# Sequence changes in a nanobody designed against a KTSC domain-containing protein

The target was a KTSC domain-containing protein from Enterobacterales.

Target sequence: MPMYANKSGKSGVQSYENTSDAITIHFKDGWKYVYDATNPGIATVLEMKKLAQAGIGLNSYISRVVKKNFSRRYR

Starting nanobody (VHH) sequence, numbered sequentially along the chain: QLQLVESGGGLVQAGGSMRLSCAASGSSIDDILGWHRQAPGKQRELVAAILGDLTLYDDSVKGRFTISRDNTKNTVYLQMNSLKVEDTAVYYCARFDPRRGGEADYWGQGTQVTVSS

No experimental measurements stood behind the structures or binding outcomes described here; all were computed predictions.

## Step 1: S28I

When S28I was introduced into the binder, predicted binding weakened. This CDR1 position made no persistent contact with the target as either serine or isoleucine, so the contacts did not explain the loss. The starting design remained the parent sequence, the best design so far and the basis for the next change.

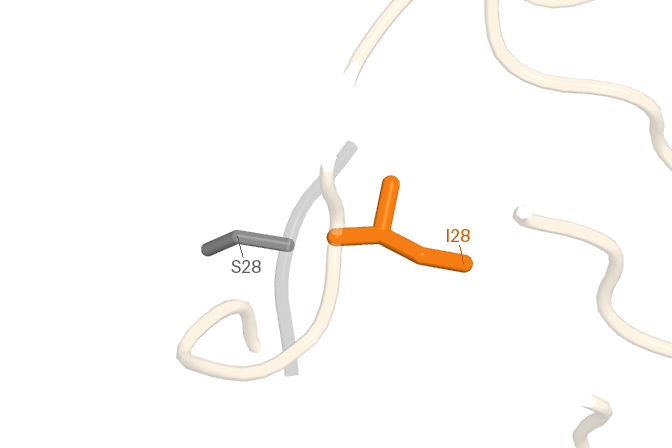
S28I, with the old side chain in gray and the new in orange; target residues, blue in other close-ups, are too distant to be drawn. Here and below, any dashes link polar atoms that lie close in one sampled model; the description keeps to bonds found in a majority of the models.

## Step 2: I50Y and F96Y

Introducing I50Y and F96Y produced a large decline in predicted binding. In the parent sequence, I50 of CDR2 grazed target L46, and F96 of CDR3 rested against target A43. The variant could not be placed reliably on the target. Added bulk at either site may have spoiled the fit, but the effects could not be separated, and neither change was kept.

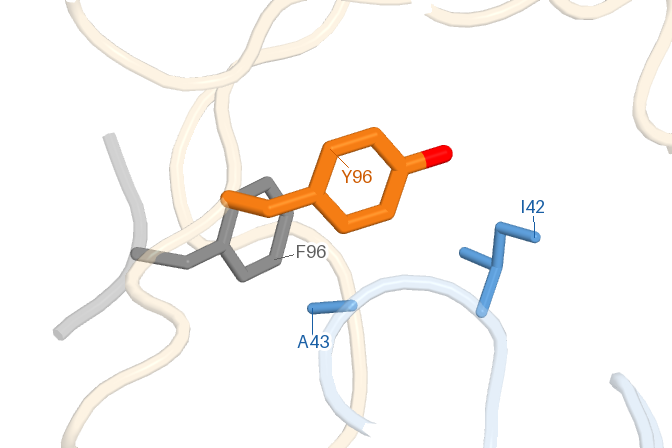
F96Y beside target I42 and A43.

## Step 3: L51I and D58Y

The net result of L51I and D58Y was poorer predicted binding. Within CDR2, L51 had lain against target L46 and K50, while D58 had only brushed target I42. No dependable binding mode emerged for the variant. Isoleucine branches closer to the backbone than leucine and may have fitted less well, although the tyrosine could also have been responsible. Both were discarded.

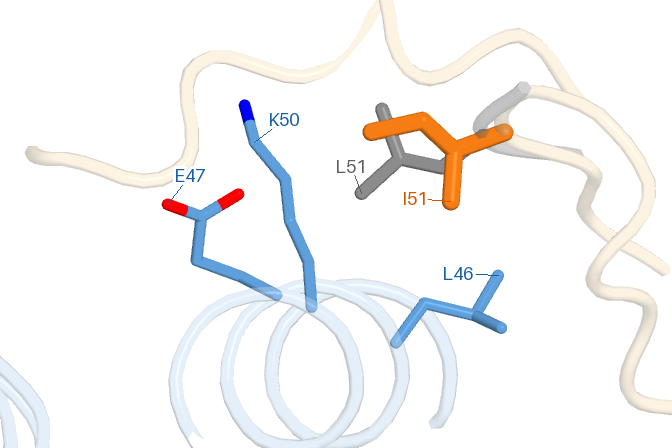
L51I with target L46, E47 and K50.

## Step 4: I50V

In terms of predicted binding, I50V was neither a gain nor a loss relative to the parent sequence. Valine, one carbon smaller, preserved the marginal contact between this CDR2 position and target L46. The extra carbon of isoleucine therefore appeared to contribute little, and the parent sequence was left as it was.

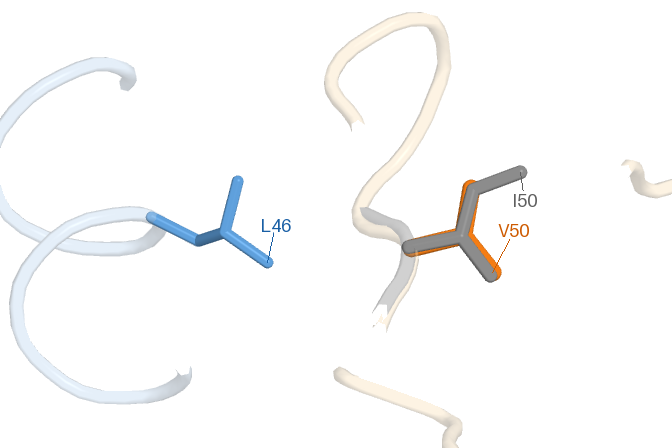
I50V next to target L46.

## Step 5: Y57D

The Y57D change was neutral for modelled binding. Y57 of CDR2 had only skimmed target I42; aspartate lightly touched target D21 and I42, and elsewhere binder P98 gained packing against target Y61. That an aromatic ring could be exchanged for a small acid suggested that this side chain carried little of the interface. The change was not carried forward.

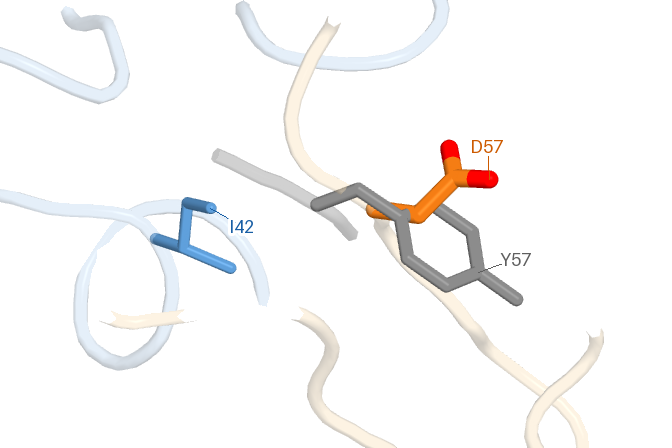
Y57D near target I42.

## Step 6: G101I

With G101I introduced into the binder, predicted binding improved. Glycine, having no side chain, had given this CDR3 position only a glancing contact with target T44. Isoleucine packed against target P40, V66 and N69. Proline and valine offer nonpolar surfaces well suited to a branched hydrocarbon, and their burial probably accounted for the gain. G101I entered the parent sequence.

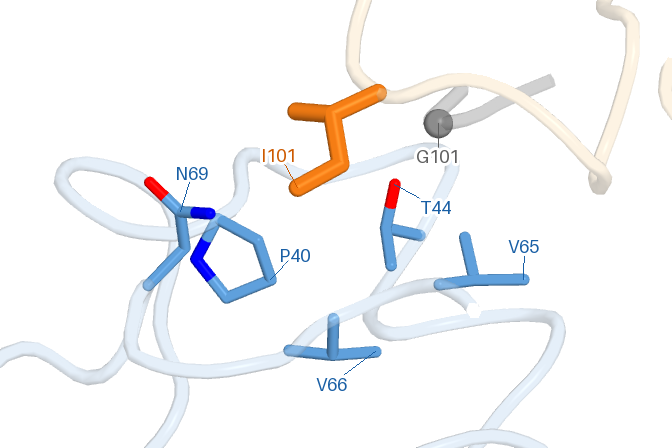
G101I among target P40, T44, V65, V66 and N69.

## Step 7: L56M

Introducing L56M gave an improvement in computed binding. Leucine and methionine at this CDR2 position met the same target residues, D21, I42, V45, L46 and K49, so no new partner explained the result. The longer, unbranched and more flexible methionine may have conformed better to this patch of hydrophobic helix residues and their charged neighbours. L56M was retained alongside G101I.

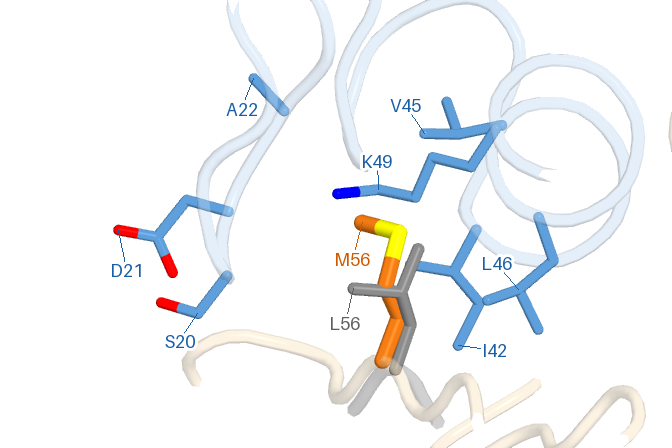
L56M with target residues including D21, I42, V45, L46 and K49.

## Step 8: P98R

On balance, P98R left predicted binding unaffected. Like proline, arginine at this CDR3 position lay against target E47 and formed a backbone hydrogen bond to target Y61. A backbone bond need not depend on the side chain, which may explain the tolerance, and the new positive charge formed no salt bridge with E47. Proline was kept.

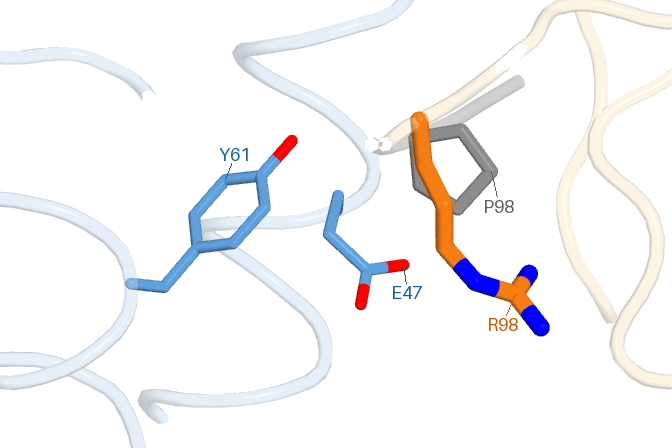
P98R beside target E47 and Y61.

## Step 9: I32N

In terms of predicted binding, I32N was a large setback from the parent sequence. I32 of CDR1 had packed against target A43, whereas the asparagine variant had no reliable placement. An alanine methyl group offers an amide no hydrogen-bonding partner, so the change probably removed an important nonpolar contact without compensation. It was rejected.

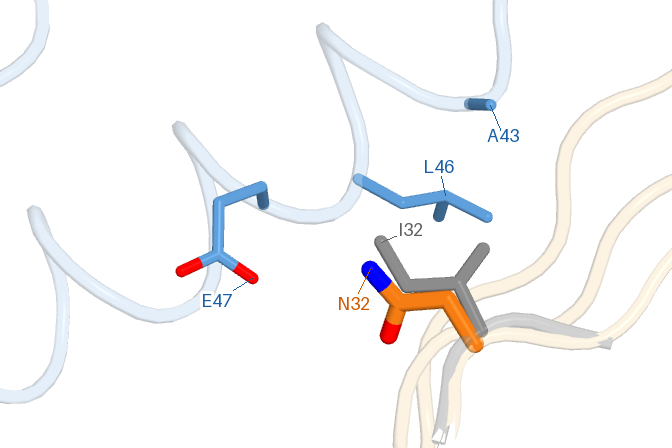
The I32N variant laid onto the pose of the parent sequence, with target A43, L46 and E47.

## Step 10: L51R

The L51R change hurt predicted binding. Leucine at this CDR2 position had packed against target L46 and K50. Arginine formed a salt bridge with target E47 and still lay against K50, but it gave up L46 and brought its positive charge close to that lysine. Elsewhere, binder I32 and F96 gained contacts with target E47 and T44, respectively, while binder L54 lost target K50. Lost hydrophobic packing and charge repulsion apparently outweighed the additions, and leucine stayed.

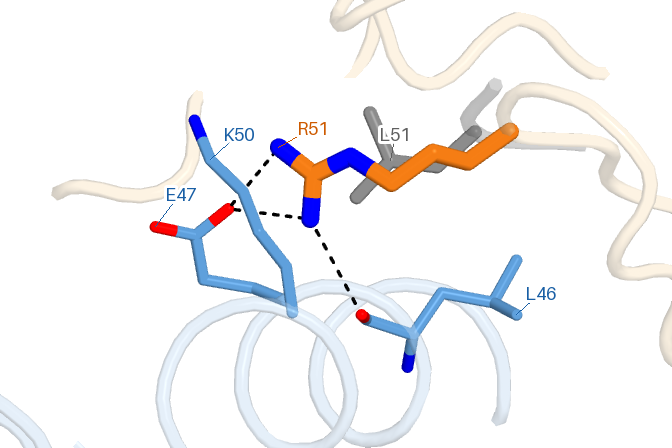
L51R with target L46, E47 and K50.

## Step 11: Y57F

When Y57F was introduced, modelled binding stayed about the same. With or without its hydroxyl group, the CDR2 ring made only faint contact with target I42. This agreed with Y57D in marking the position as peripheral, and the parent sequence was unchanged.

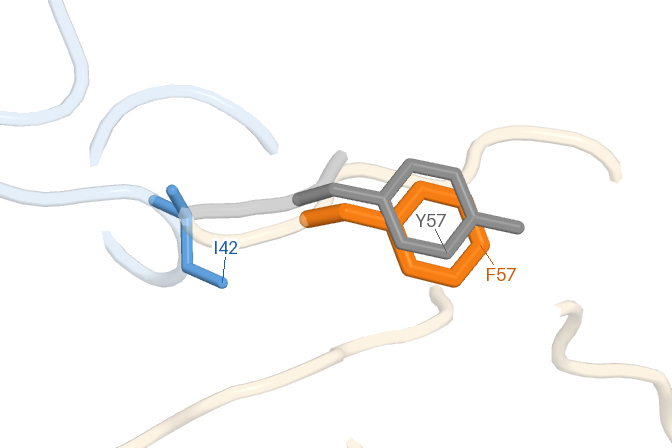
Y57F near target I42.

## Step 12: M56L and F96Y

Introducing M56L and F96Y brought a decline in predicted binding. Leucine in CDR2 kept the same partners as methionine, and tyrosine in CDR3 still rested on target A43. However, binder I101 lost a contact with target V65 that it had in the parent sequence. Reversal of the favorable L56M change could have sufficed to explain the decline, leaving the effect of F96Y uncertain. Neither change was adopted.

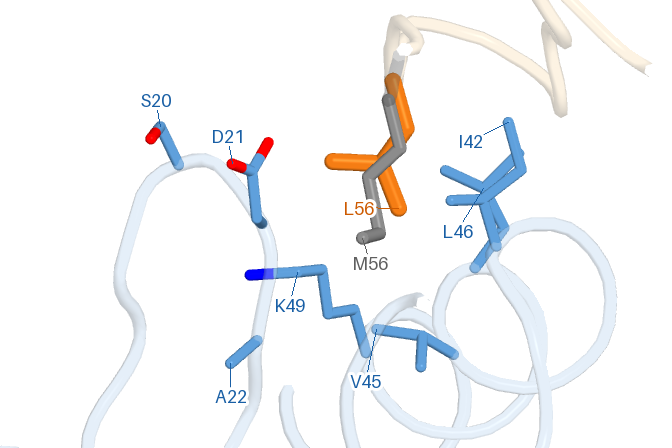
M56L with target residues including D21, I42, V45, L46 and K49.

## Step 13: L33M

The overall result of L33M was poorer computed binding. Neither residue at this CDR1 position engaged the target consistently, so the contacts offered no explanation. An indirect effect on the loop carrying binder I32 was possible but not demonstrated. Leucine was retained.

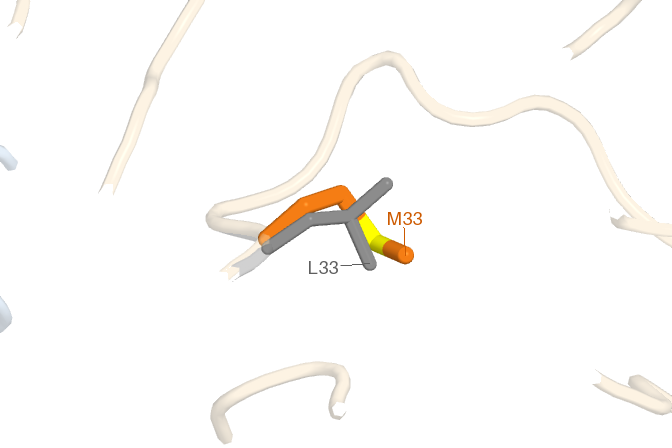
L33M, with no target residue near enough to be drawn.

## Step 14: I32L and D58Y

In terms of predicted binding, I32L with D58Y was level with the parent sequence. Leucine in CDR1 maintained the packing on target A43 and also reached target L46. In CDR2, tyrosine brushed target A37 in addition to I42, which aspartate had grazed. Position 32 thus seemed to accept another aliphatic residue of the same size, although opposing effects of the two changes could not be excluded. The pair was not carried forward.

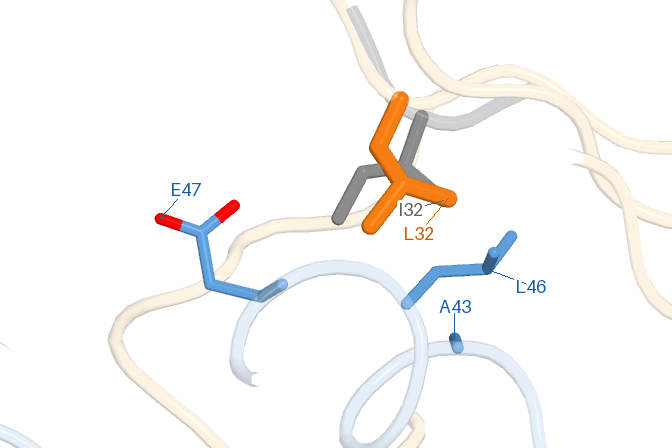
I32L beside target A43, L46 and E47.

## Step 15: I32Y

The I32Y change hurt predicted binding severely. Tyrosine packed against target E47 and hydrogen-bonded to it, but the contact that isoleucine had made with target A43 disappeared. Taken with the asparagine and leucine variants, this suggested that the CDR1 site needed a medium-sized aliphatic group seated on A43, for which a new hydrogen bond was no substitute. Isoleucine remained.

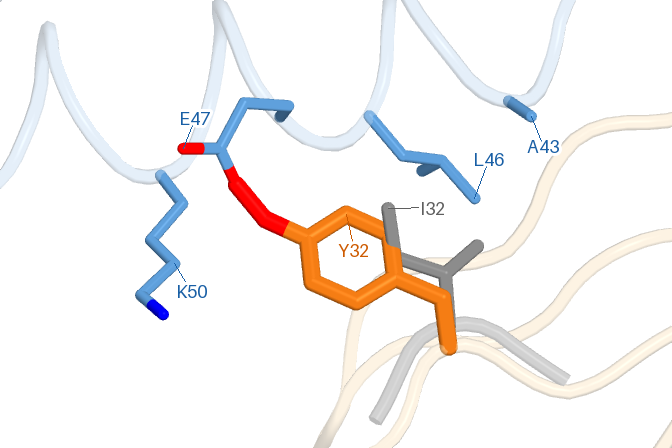
I32Y with target A43, L46, E47 and K50.

## Step 16: A49I

Once A49I was introduced, predicted binding weakened greatly. The methyl group of A49 in CDR2 had sat against target I42, and the isoleucine variant yielded no trustworthy pose. Since both side chains are nonpolar, size was the likelier cause: alanine may already have filled the available space. The change was discarded.

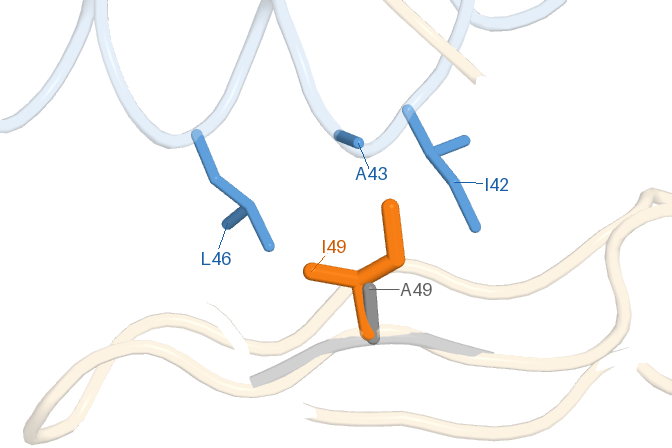
The A49I variant laid onto the pose of the parent sequence, with target I42, A43 and L46.

## Step 17: A49F and L54D

Introducing A49F and L54D into CDR2 led to a steep decline in modelled binding. A49 had packed against target I42, and L54 against target K49 and K50. The variant adopted a different pose, in which F49 had no lasting contact. D54 instead lay against target I56 and G57, with hydrogen bonds to the G57 backbone and to target S60.

Although an acid might have been expected to pair with the lysines, it did not. Crowding at position 49 would have been consistent with A49I, but the loss of leucine could also have displaced the binder. Both changes were rejected.

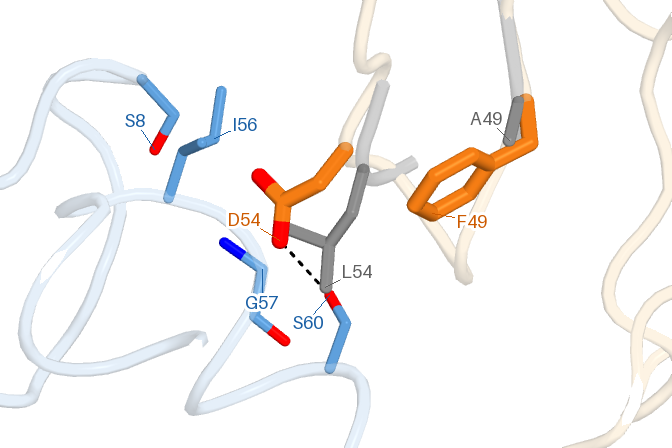
L54D and A49F, with the old binder laid onto the new pose, and target S8, I56, G57 and S60.

## Step 18: L54Y and M56L

Taken together, L54Y and M56L gave poorer predicted binding. In CDR2, tyrosine kept the contact of L54 with target K49 but lost target K50, while position 56 retained its partners. Reduced packing along the hydrocarbon portion of the lysine may have contributed, but leucine at position 56 had already fared worse than methionine, so L54Y could not be judged separately. The parent sequence stood.

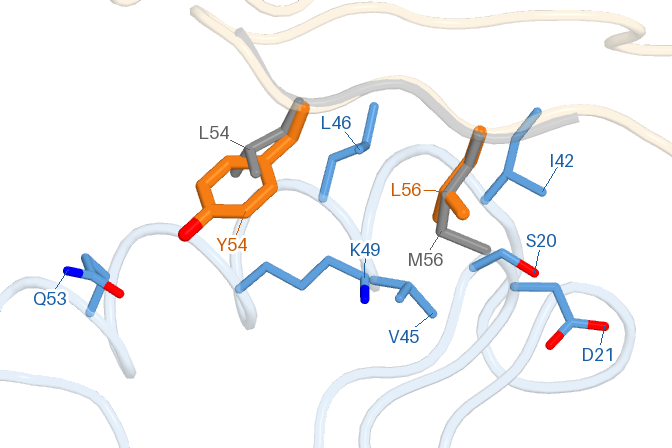
M56L and L54Y with target residues including D21, I42, V45, L46, K49 and Q53.

## Step 19: R99L and E103Y

In terms of predicted binding, R99L with E103Y was an improvement over the parent sequence. Leucine, like arginine before it, only grazed target V65, and position 103 made no sustained contact in either form. Direct contacts therefore did not explain the gain. Replacing these charged CDR3 residues may have altered the shape or environment of the loop around binder I101, but neither change could be credited alone. Both were kept.

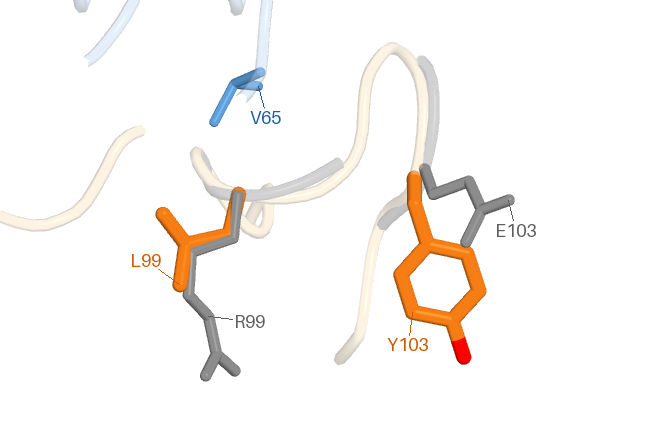
R99L and E103Y, with target V65.

## The combination of L56M, R99L, G101I and E103Y

The best design carried L56M, R99L, G101I and E103Y. Its predicted binding was far better than that of the starting design, and its interface was modelled with moderate confidence.

Final sequence: QLQLVESGGGLVQAGGSMRLSCAASGSSIDDILGWHRQAPGKQRELVAAILGDLTMYDDSVKGRFTISRDNTKNTVYLQMNSLKVEDTAVYYCARFDPLRIGYADYWGQGTQVTVSS

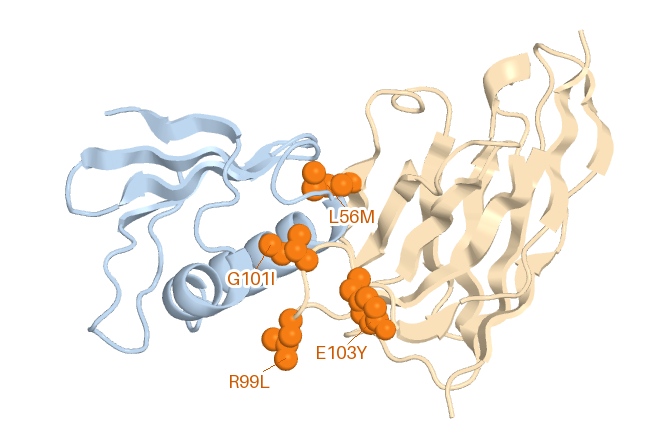
The whole final complex, with the target in pale blue, the binder in pale orange and the side chains that differ from the start as orange spheres.

## What the predictions favored

The predictions favored nonpolar side chains fitted to the target helix spanning I42 to K50. At binder position 56, methionine was preferred to leucine against target I42, V45, L46, K49 and the nearby D21. At binder position 101, isoleucine was preferred to glycine and extended the interface to target P40, V65, V66 and N69. Leucine at binder position 99 and tyrosine at 103 were favored as a pair, for reasons the contacts did not reveal.

Size appeared to matter as much as hydrophobicity. Binder position 32 suited isoleucine, or possibly leucine, against target A43; position 49 suited the small alanine against target I42; and position 51 did best with leucine against target L46 and K50. Binder L54, on target K49 and K50, and binder F96, on target A43, were never changed alone, so their requirements remained less certain. Binder position 98 supplied a backbone hydrogen bond to target Y61 as either proline or arginine. In the binder framework, L46 packed against target I42 and K62 formed a salt bridge with target D21, but neither was varied. Peripheral binder positions offered some freedom, with valine tolerated at 50 and aspartate or phenylalanine at 57.

The predictions argued against polar or aromatic residues at binder position 32, added bulk at 49, and a positive charge at 51 beside target K50. They also disfavored S28I and L33M, although these lay outside the direct contacts. New hydrogen bonds and salt bridges did not rescue variants that had surrendered nonpolar packing on the target helix.